Designing a nanobody against a Clostridium PqqD family protein

The target was a coenzyme PQQ synthesis D family protein from Clostridium, possibly a single domain of it. The site in question combined a stretch of strand and its adjoining loop with a neighbouring surface of helices and loops.

Target sequence: MKKKECNKKDNINKKANYNFLLYVPEIKYNNWKVVDNKVVIYFEVKDPVKRFIGWLYKTSPSCDITFDELCTKAWLLIDGKRCVYDIAKIMAKECNESIDSSIHRVVPYIHHIAKKGWISFKEVKKVS

Starting nanobody sequence: EVQLVESGGGLVQAGGSLRLSCVASGITFLSQALAWYRQPPGNERDWVATILNTLTLYADSVKGRFTVSRDNAKNTLYLQMNSLEPEDTATYYCWDIMKNIWGQGTLVTVSS

The two are predicted to dock like this:
């Protein structure tokens, strides 16, 4: 009896990707402003060696990042109620592109800002 | 403590227009990033529009009929609602995105 579990593994990976689209992000990091109609995030250098060196030489360990227009729009759509898929749908219409193309751009962005600690996720929304 | 107060709701016939207003209590200024949401009777709160200075985003269901704007001198956020339909009946809420505070809502009823 020869049964392969490869299809089961592929289905699990596909289901995990689908679940990320149902995650509901919310902004947790409050050190941001709007400059010239763009979101600017202010953050500290987290490397302890760089923080110590900055203290020793009295230099600021602070940095900022300015979001472009599309990232600004996506950031402003994070409301703690809208899942990642809903954000991608709105952005697809804003960019006049397919939902698949929008997901390809929005998911890495959301993942990146989550890894930075600037957003967190509530529980996964249920379809039922 | 800062509160947002919506006004301008009421009963209007289909095809009519209303303008909603949102102000912050006390001496607090509204942030540059603001939004309108609405909650139809018996349903969840739905996004309507977002404004960042002159940048605006709209839900498909209201695009072309609703216009979000702000008057910094009056510290007021507006929602101009034209060509109202019965499906627009809802309690409308303003949200100050940067401060993460919500208003208590103003009821809009559109009769056919």
């Amino acid at each position: 009896m020869k049964k392969k579990e490869c299809n089961k593994k592929d289905n699990i990976n596909k289901k995990a990707n689908y679940n990320f689209l149902l995650y509901v992000p919310e902004i947790k990091y409050n050190n941001w402003k709007v400059v010239d109609n763009k979101v600017v995030i202010y953050f500290e250098v987290k490397d302890p060696v760089k923080r110590f060196i900055g203290w020793l030489y009295k230099t600021s360990p602070s940095c900022d990042i300015t979001f472009d227009e599309l990232c600004t729009k996506a950031w402003l759509l994070i409301d703690g109620k809208r899942c990642v898929y809903d954000i991608a749908k709105i952005m697809a219409k804003e960019c006049n592109e397919s939902i698949d193309s929008s997901i390809h751009r929005v998911v890495p962005y959301i993942h990146h800002i989550a890894k930075k600690g600037w957003i967190s996720f509530k529980e996964v929304k249920k379809v039922s | 403590e800062v509160q947002l107060v919506e006004s301008g709701g009421g009963l209007v016939q289909a095809g009519g227009s209303l303008r909603l207003s949102c102000v912050a209590s006390g001496i607090t200024f509204l942030s540059q990033a603001l939004a309108w949401y609405r909650q139809p009777p018996g349903n969840e709160r739905d996004w309507v529009a977002t404004i960042l200075n002159t940048l605006t985003l709209y839900a498909d269901s209201v695009k072309g009929r609703f216009t979000v704007s702000r008057d910094n001198a009056k510290n007021t956020l507006y929602l101009q609602m034209n060509s109202l339909e019965p499906e627009d009946t809802a309690t409308y809420y303003c949200w100050d995105i940067m401060k993460n505070i919500w208003g208590q809502g103003t009821l809009v009823t559109v009769s056919s």

All structures and outcomes here were computed, with no measured affinity behind them. Residues are numbered sequentially along each chain, not by an antibody scheme. A script chose the changes, and each mutant was made from and compared with the best design so far, the current lead. The first lead was the starting nanobody, which could not be placed reliably on the target.

1. The first mutant, L52F/N53Q in CDR2, ranked lower than the start. Both side chains grew, one becoming aromatic and the other staying an amide. Neither design had a dependable pose, so no contact could explain the difference.

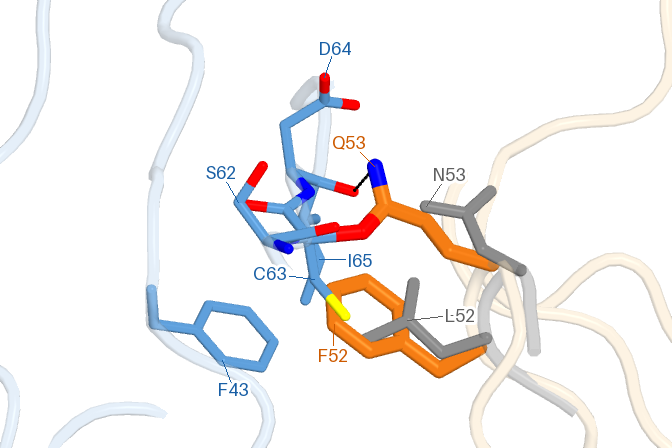
L52F/N53Q near target Phe43, Asp64 and Ile65, with the old binder laid onto the new pose, old side chains in gray, new ones in orange and target residues in blue. Each close-up shows one of several predicted models, with close polar atoms joined by dashes; the text counts only contacts that most of the models share.

2. M98I, in CDR3, was a predicted loss. It exchanged a flexible hydrophobic side chain for a stiffer, branched one. The binding mode remained uncertain, and so did the reason.

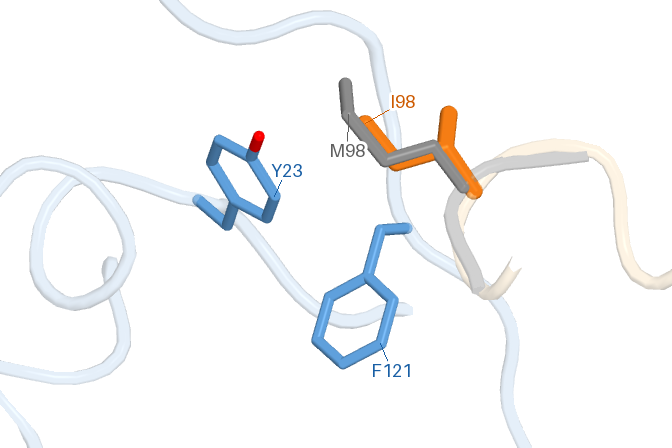
M98I near target Tyr23 and Phe121, with the old binder laid onto the new pose.

3. Q32L/I97F was predicted to weaken binding. CDR1 lost a polar amide and CDR3 gained an aromatic ring, but the added hydrophobic surface did not settle the nanobody on a site. The start remained the current lead.

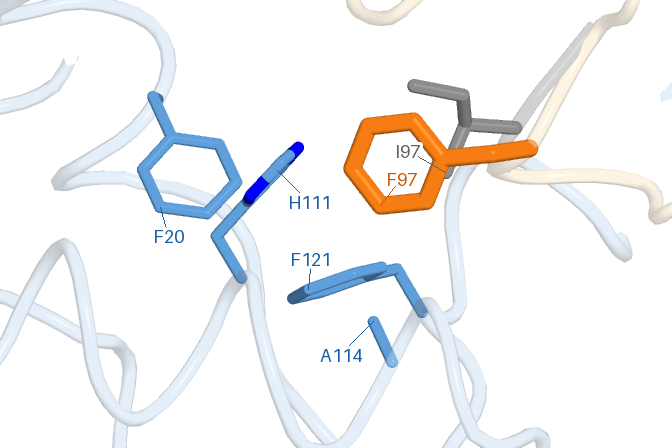
I97F near target Phe20, His111 and Phe121, with the old binder laid onto the new pose.

4. S31N/L52G ranked far higher and became the current lead. A well-defined pose now appeared. In CDR1, Asn31 lay against target Lys33 and formed a backbone-to-backbone hydrogen bond with target Val34, both strand residues. In CDR2, Gly52 only grazed target Val34, Asn37 and Leu76. Removing the leucine may have let the nanobody approach the strand, but the changes came together, so neither could take the credit alone.

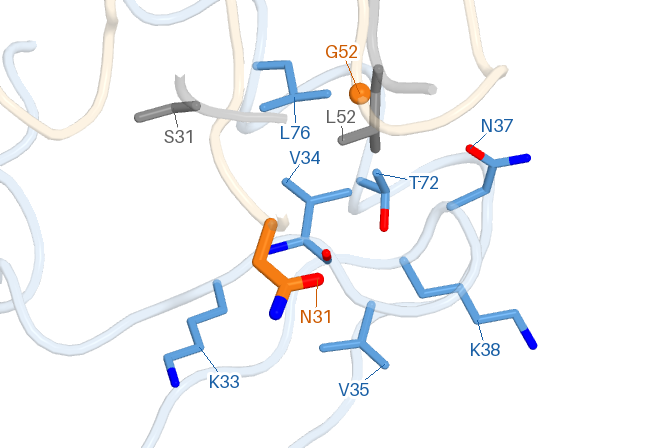
S31N/L52G with target Lys33, Val34, Asn37 and Leu76.

5. With T50F/L55N, both in CDR2, predicted binding was greatly reduced. In the current lead, Thr50 brushed target Leu76, while Leu55 rested against target Asn37 and Lys73 and hydrogen-bonded to Asn37 through its backbone. The mutant had no reliable pose. The ring may have crowded the helix, or the asparagine may have been a poor substitute for leucine's nonpolar packing.

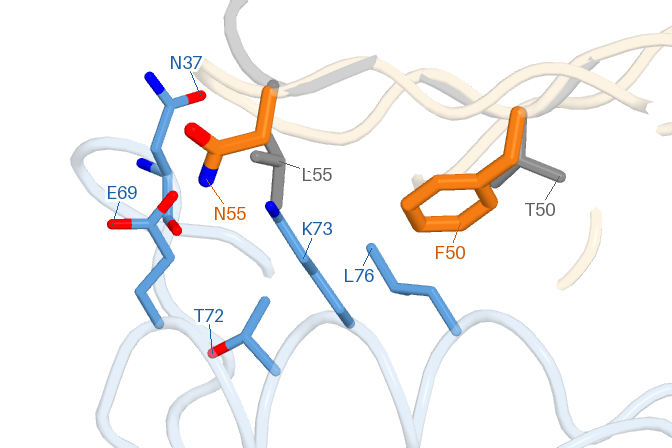
T50F/L55N laid onto the earlier pose, with target Asn37, Lys73 and Leu76.

6. N53I was a large predicted loss. The backbone of Asn53 in CDR2 had hydrogen-bonded to Asn37 in the target loop, and with isoleucine the pose became uncertain. Even a backbone bond depends on a side chain that permits the local geometry, and a hydrophobic residue branched close to the backbone probably suited this polar spot badly.

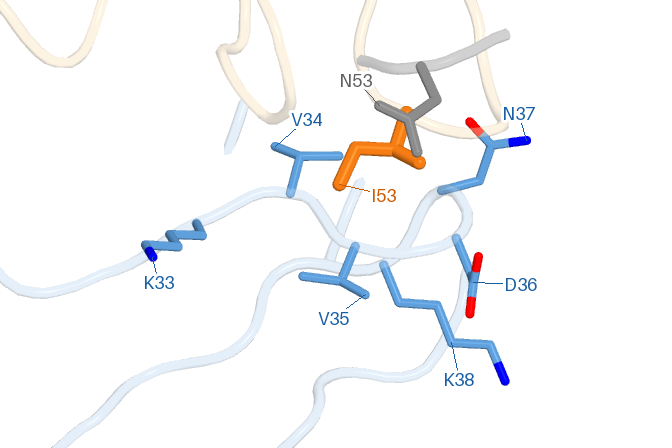
N53I laid onto the earlier pose, with target Val34, Asp36 and Asn37.

7. I97K improved predicted binding and was carried forward. In CDR3, Ile97 had leaned on target Trp32. Lys97 kept that contact, added packing against target Leu76, and hydrogen-bonded to the backbone of target Leu76 and Ile78. Lysine seemed to do two jobs here, its hydrocarbon stem supplying packing while its terminal amine reached backbone carbonyls near the end of a helix.

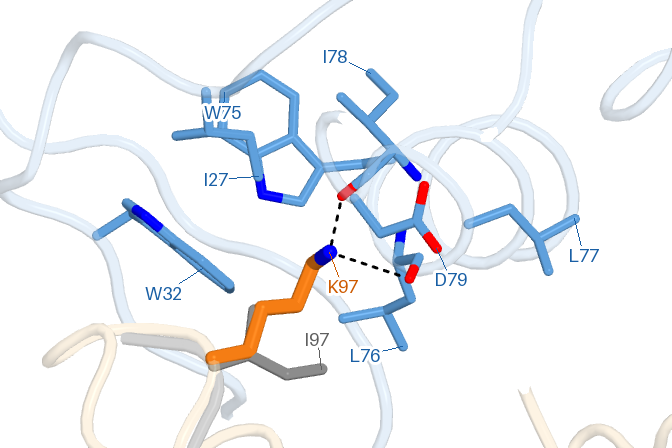
I97K with target Trp32, Leu76 and Ile78.

8. The L55G mutant was expected to be a much weaker binder. Glycine removed the side chain that had lain against target Asn37 and Lys73, and the nanobody no longer docked convincingly. This single change pointed to the leucine itself, whether for its packing or for keeping CDR2 less flexible than glycine would.

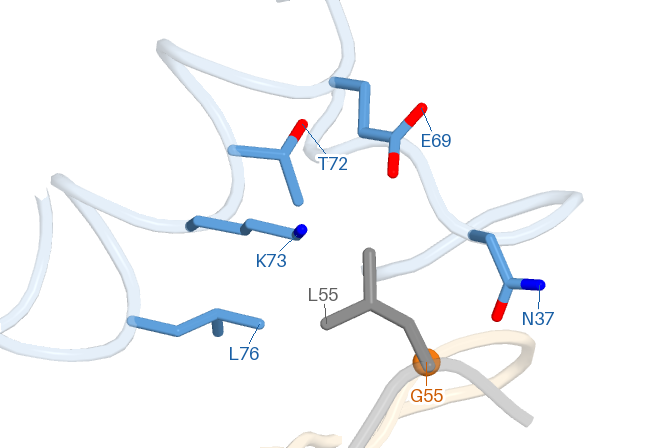
L55G laid onto the earlier pose, with target Asn37 and Lys73.

9. G52F/W95R ranked far lower. Gly52 had sat just within reach of target Val34 and Leu76, and Trp95 in CDR3 had packed against target Asp79. An arginine might in principle pair with that aspartate, but no trustworthy pose emerged. Crowding at position 52, loss of the tryptophan's broad ring, or both could have been responsible.

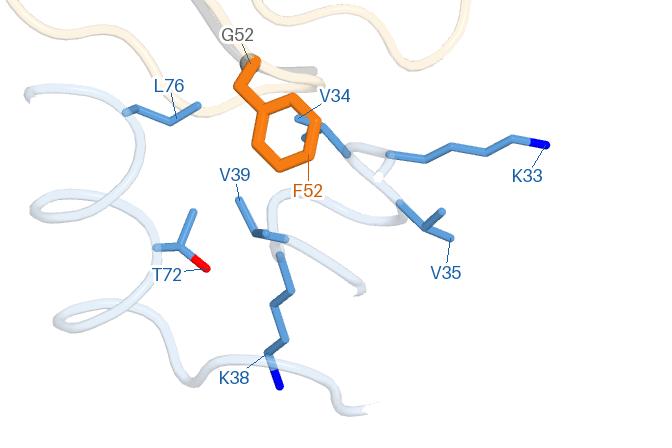
G52F laid onto the earlier pose, with target Val34 and Leu76.

10. K97F was predicted to weaken binding sharply. The defined pose was lost. Phenylalanine could not offer the hydrogen bonds that Lys97 made to the backbone of target Leu76 and Ile78. Isoleucine had held a pose without them, however, so the ring's bulk or shape probably added to the cost.

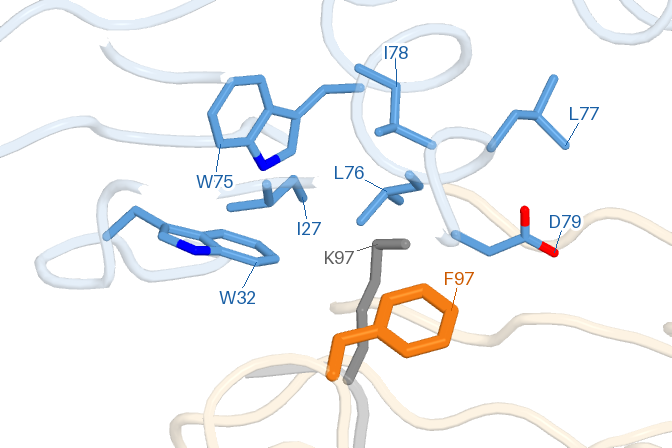
K97F laid onto the earlier pose, with target Trp32, Leu76 and Ile78.

11. L55F ranked lower than the current lead. Phe55 kept the backbone hydrogen bond and packing with target Asn37, but lay against target Thr72 and Leu76 in place of Lys73. Elsewhere, binder Glu44 gained a salt bridge with target Lys81, and binder Asn53 gained hydrogen bonds to the backbone of target Val34 and Asp36. These additions did not explain a loss. Leucine may simply have fitted better beside Lys73.

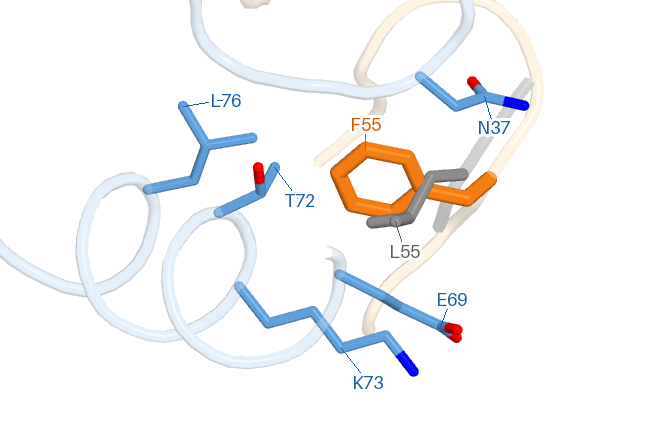
L55F with target Asn37, Thr72, Lys73 and Leu76.

12. K99N left predicted binding essentially unchanged and was not kept. Neither lysine nor asparagine at this CDR3 position made a lasting contact with the target, which probably explained why removing the charge mattered so little.

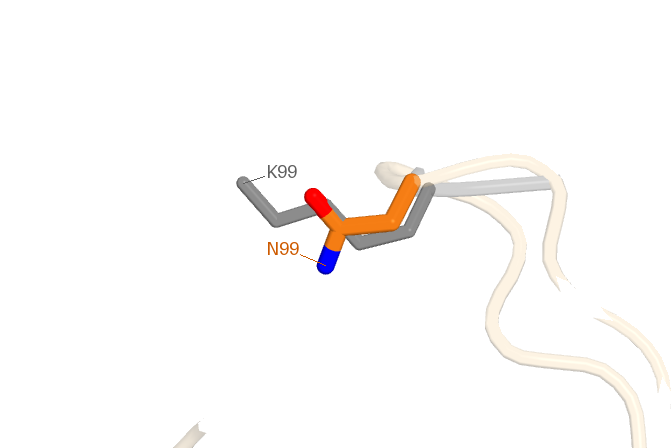
K99N, with no target residue close enough to be drawn.

13. N53S ranked about level with the current lead. Ser53 preserved the backbone hydrogen bond and packing with target Asn37, added contact with target Asp36, and hydrogen-bonded to the backbone of both. A small polar residue thus appeared acceptable where isoleucine had not been. The extra bonds brought no predicted gain, and Asn53 stayed.

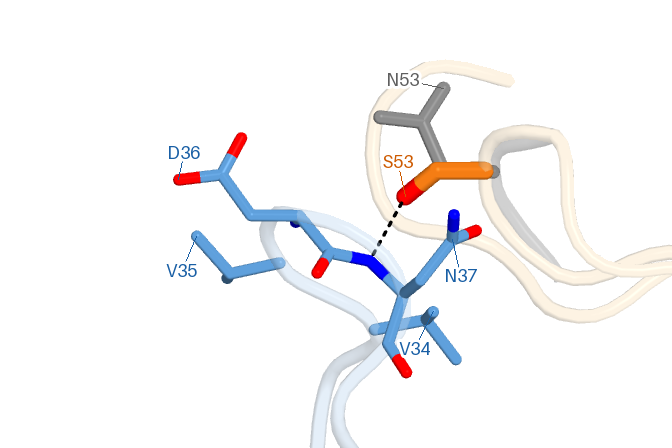
N53S with target Asp36 and Asn37.

14. L55R/K97E produced a large predicted loss. The mutant could not be placed with confidence. Arginine put a charge where Leu55 had packed against target Lys73, inviting repulsion. Glutamate replaced the amine of Lys97 with a group unable to donate hydrogen bonds to the backbone of target Leu76 and Ile78. Either might have been enough.

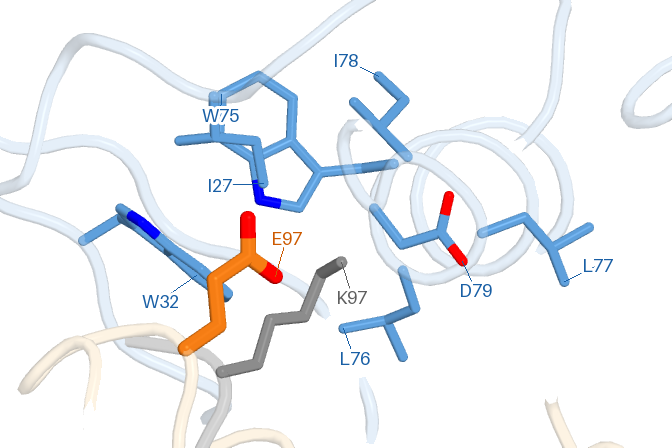
K97E laid onto the earlier pose, with target Leu76, Ile78 and Asp79.

15. With N31D/G52S, predicted binding stayed about the same, and the current lead was retained. Asp31 only skimmed target Val34, giving up the backbone bond to it and the packing on target Lys33. Ser52 pressed more closely on Val34 than glycine had. Binder Asn53 also traded its bond to target Asn37 for one to the Val34 backbone. Gains and losses may have cancelled.

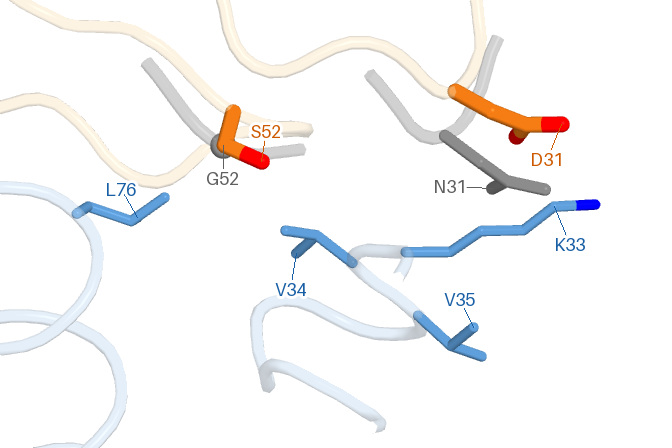
N31D/G52S with target Lys33, Val34 and Leu76.

16. The M98N mutant was expected to be a stronger binder and became the current lead. In CDR3, Met98 had rested on target Trp32 and Lys33. Asn98 gave up Lys33 but stayed against Trp32 and hydrogen-bonded to its backbone. The amide probably suited this strand by offering a polar partner that methionine and the earlier isoleucine lacked.

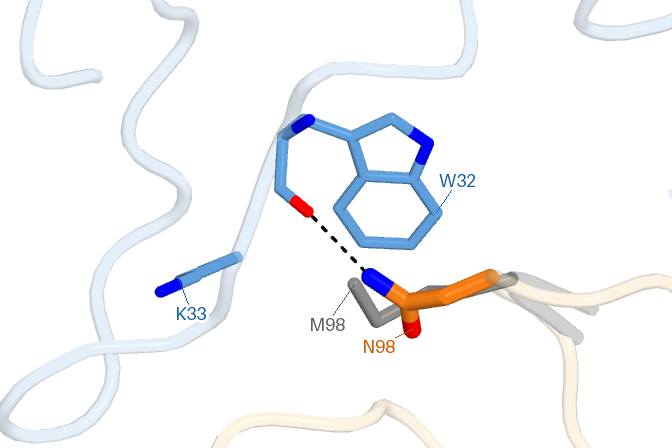
M98N with target Trp32 and Lys33.

The best design overall carried S31N/L52G/I97K/M98N. It ranked far higher than the start and had a confidently predicted interface.

Final nanobody sequence: EVQLVESGGGLVQAGGSLRLSCVASGITFLNQALAWYRQPPGNERDWVATIGNTLTLYADSVKGRFTVSRDNAKNTLYLQMNSLEPEDTATYYCWDKNKNIWGQGTLVTVSS

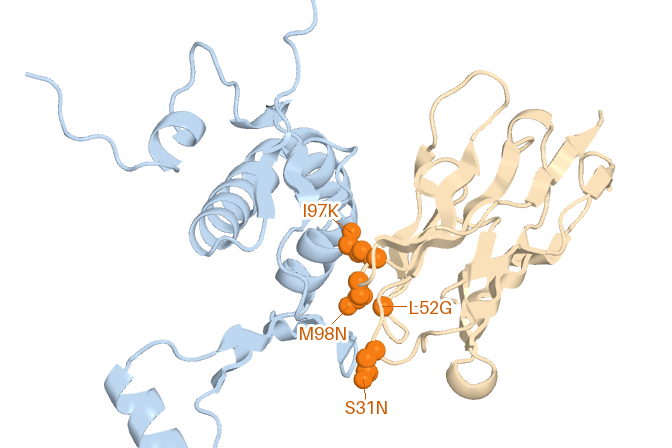
The whole final complex, with the target in pale blue, the binder in pale orange and the side chains that differ from the start as orange spheres.

What did this target want from a binder? The predictions favored hydrogen bonds to its backbone, supported by compact packing. In CDR3, that meant a long side chain ending in a donor, Lys97, and a short amide, Asn98, both against target Trp32. In CDR1, Asn31 paired with the target strand, although aspartate was tolerated alongside Ser52. In CDR2, positions 53 to 55 gathered around target Asn37, and the predictions favored a very small residue at 52, asparagine or serine at 53, and leucine at 55.

Other binder residues carried the rest of the modelled interface, though none was tested alone. Ala33 met target Trp32, Tyr37 and Trp95 engaged target Asp79, and the Arg45 backbone bonded to target Lys81. Hydrophobic Trp47 and Leu57 lay against target Leu77 and nearby residues, while Asp60 formed a salt bridge with target Lys93.

The clearest things to avoid were isoleucine at 53, glycine at 55 and phenylalanine at 97, with a smaller predicted penalty for phenylalanine at 55. Bulk at 50 or 52, polar residues at 55, arginine at 95 and an acid at 97 were also suspect, but only from paired changes.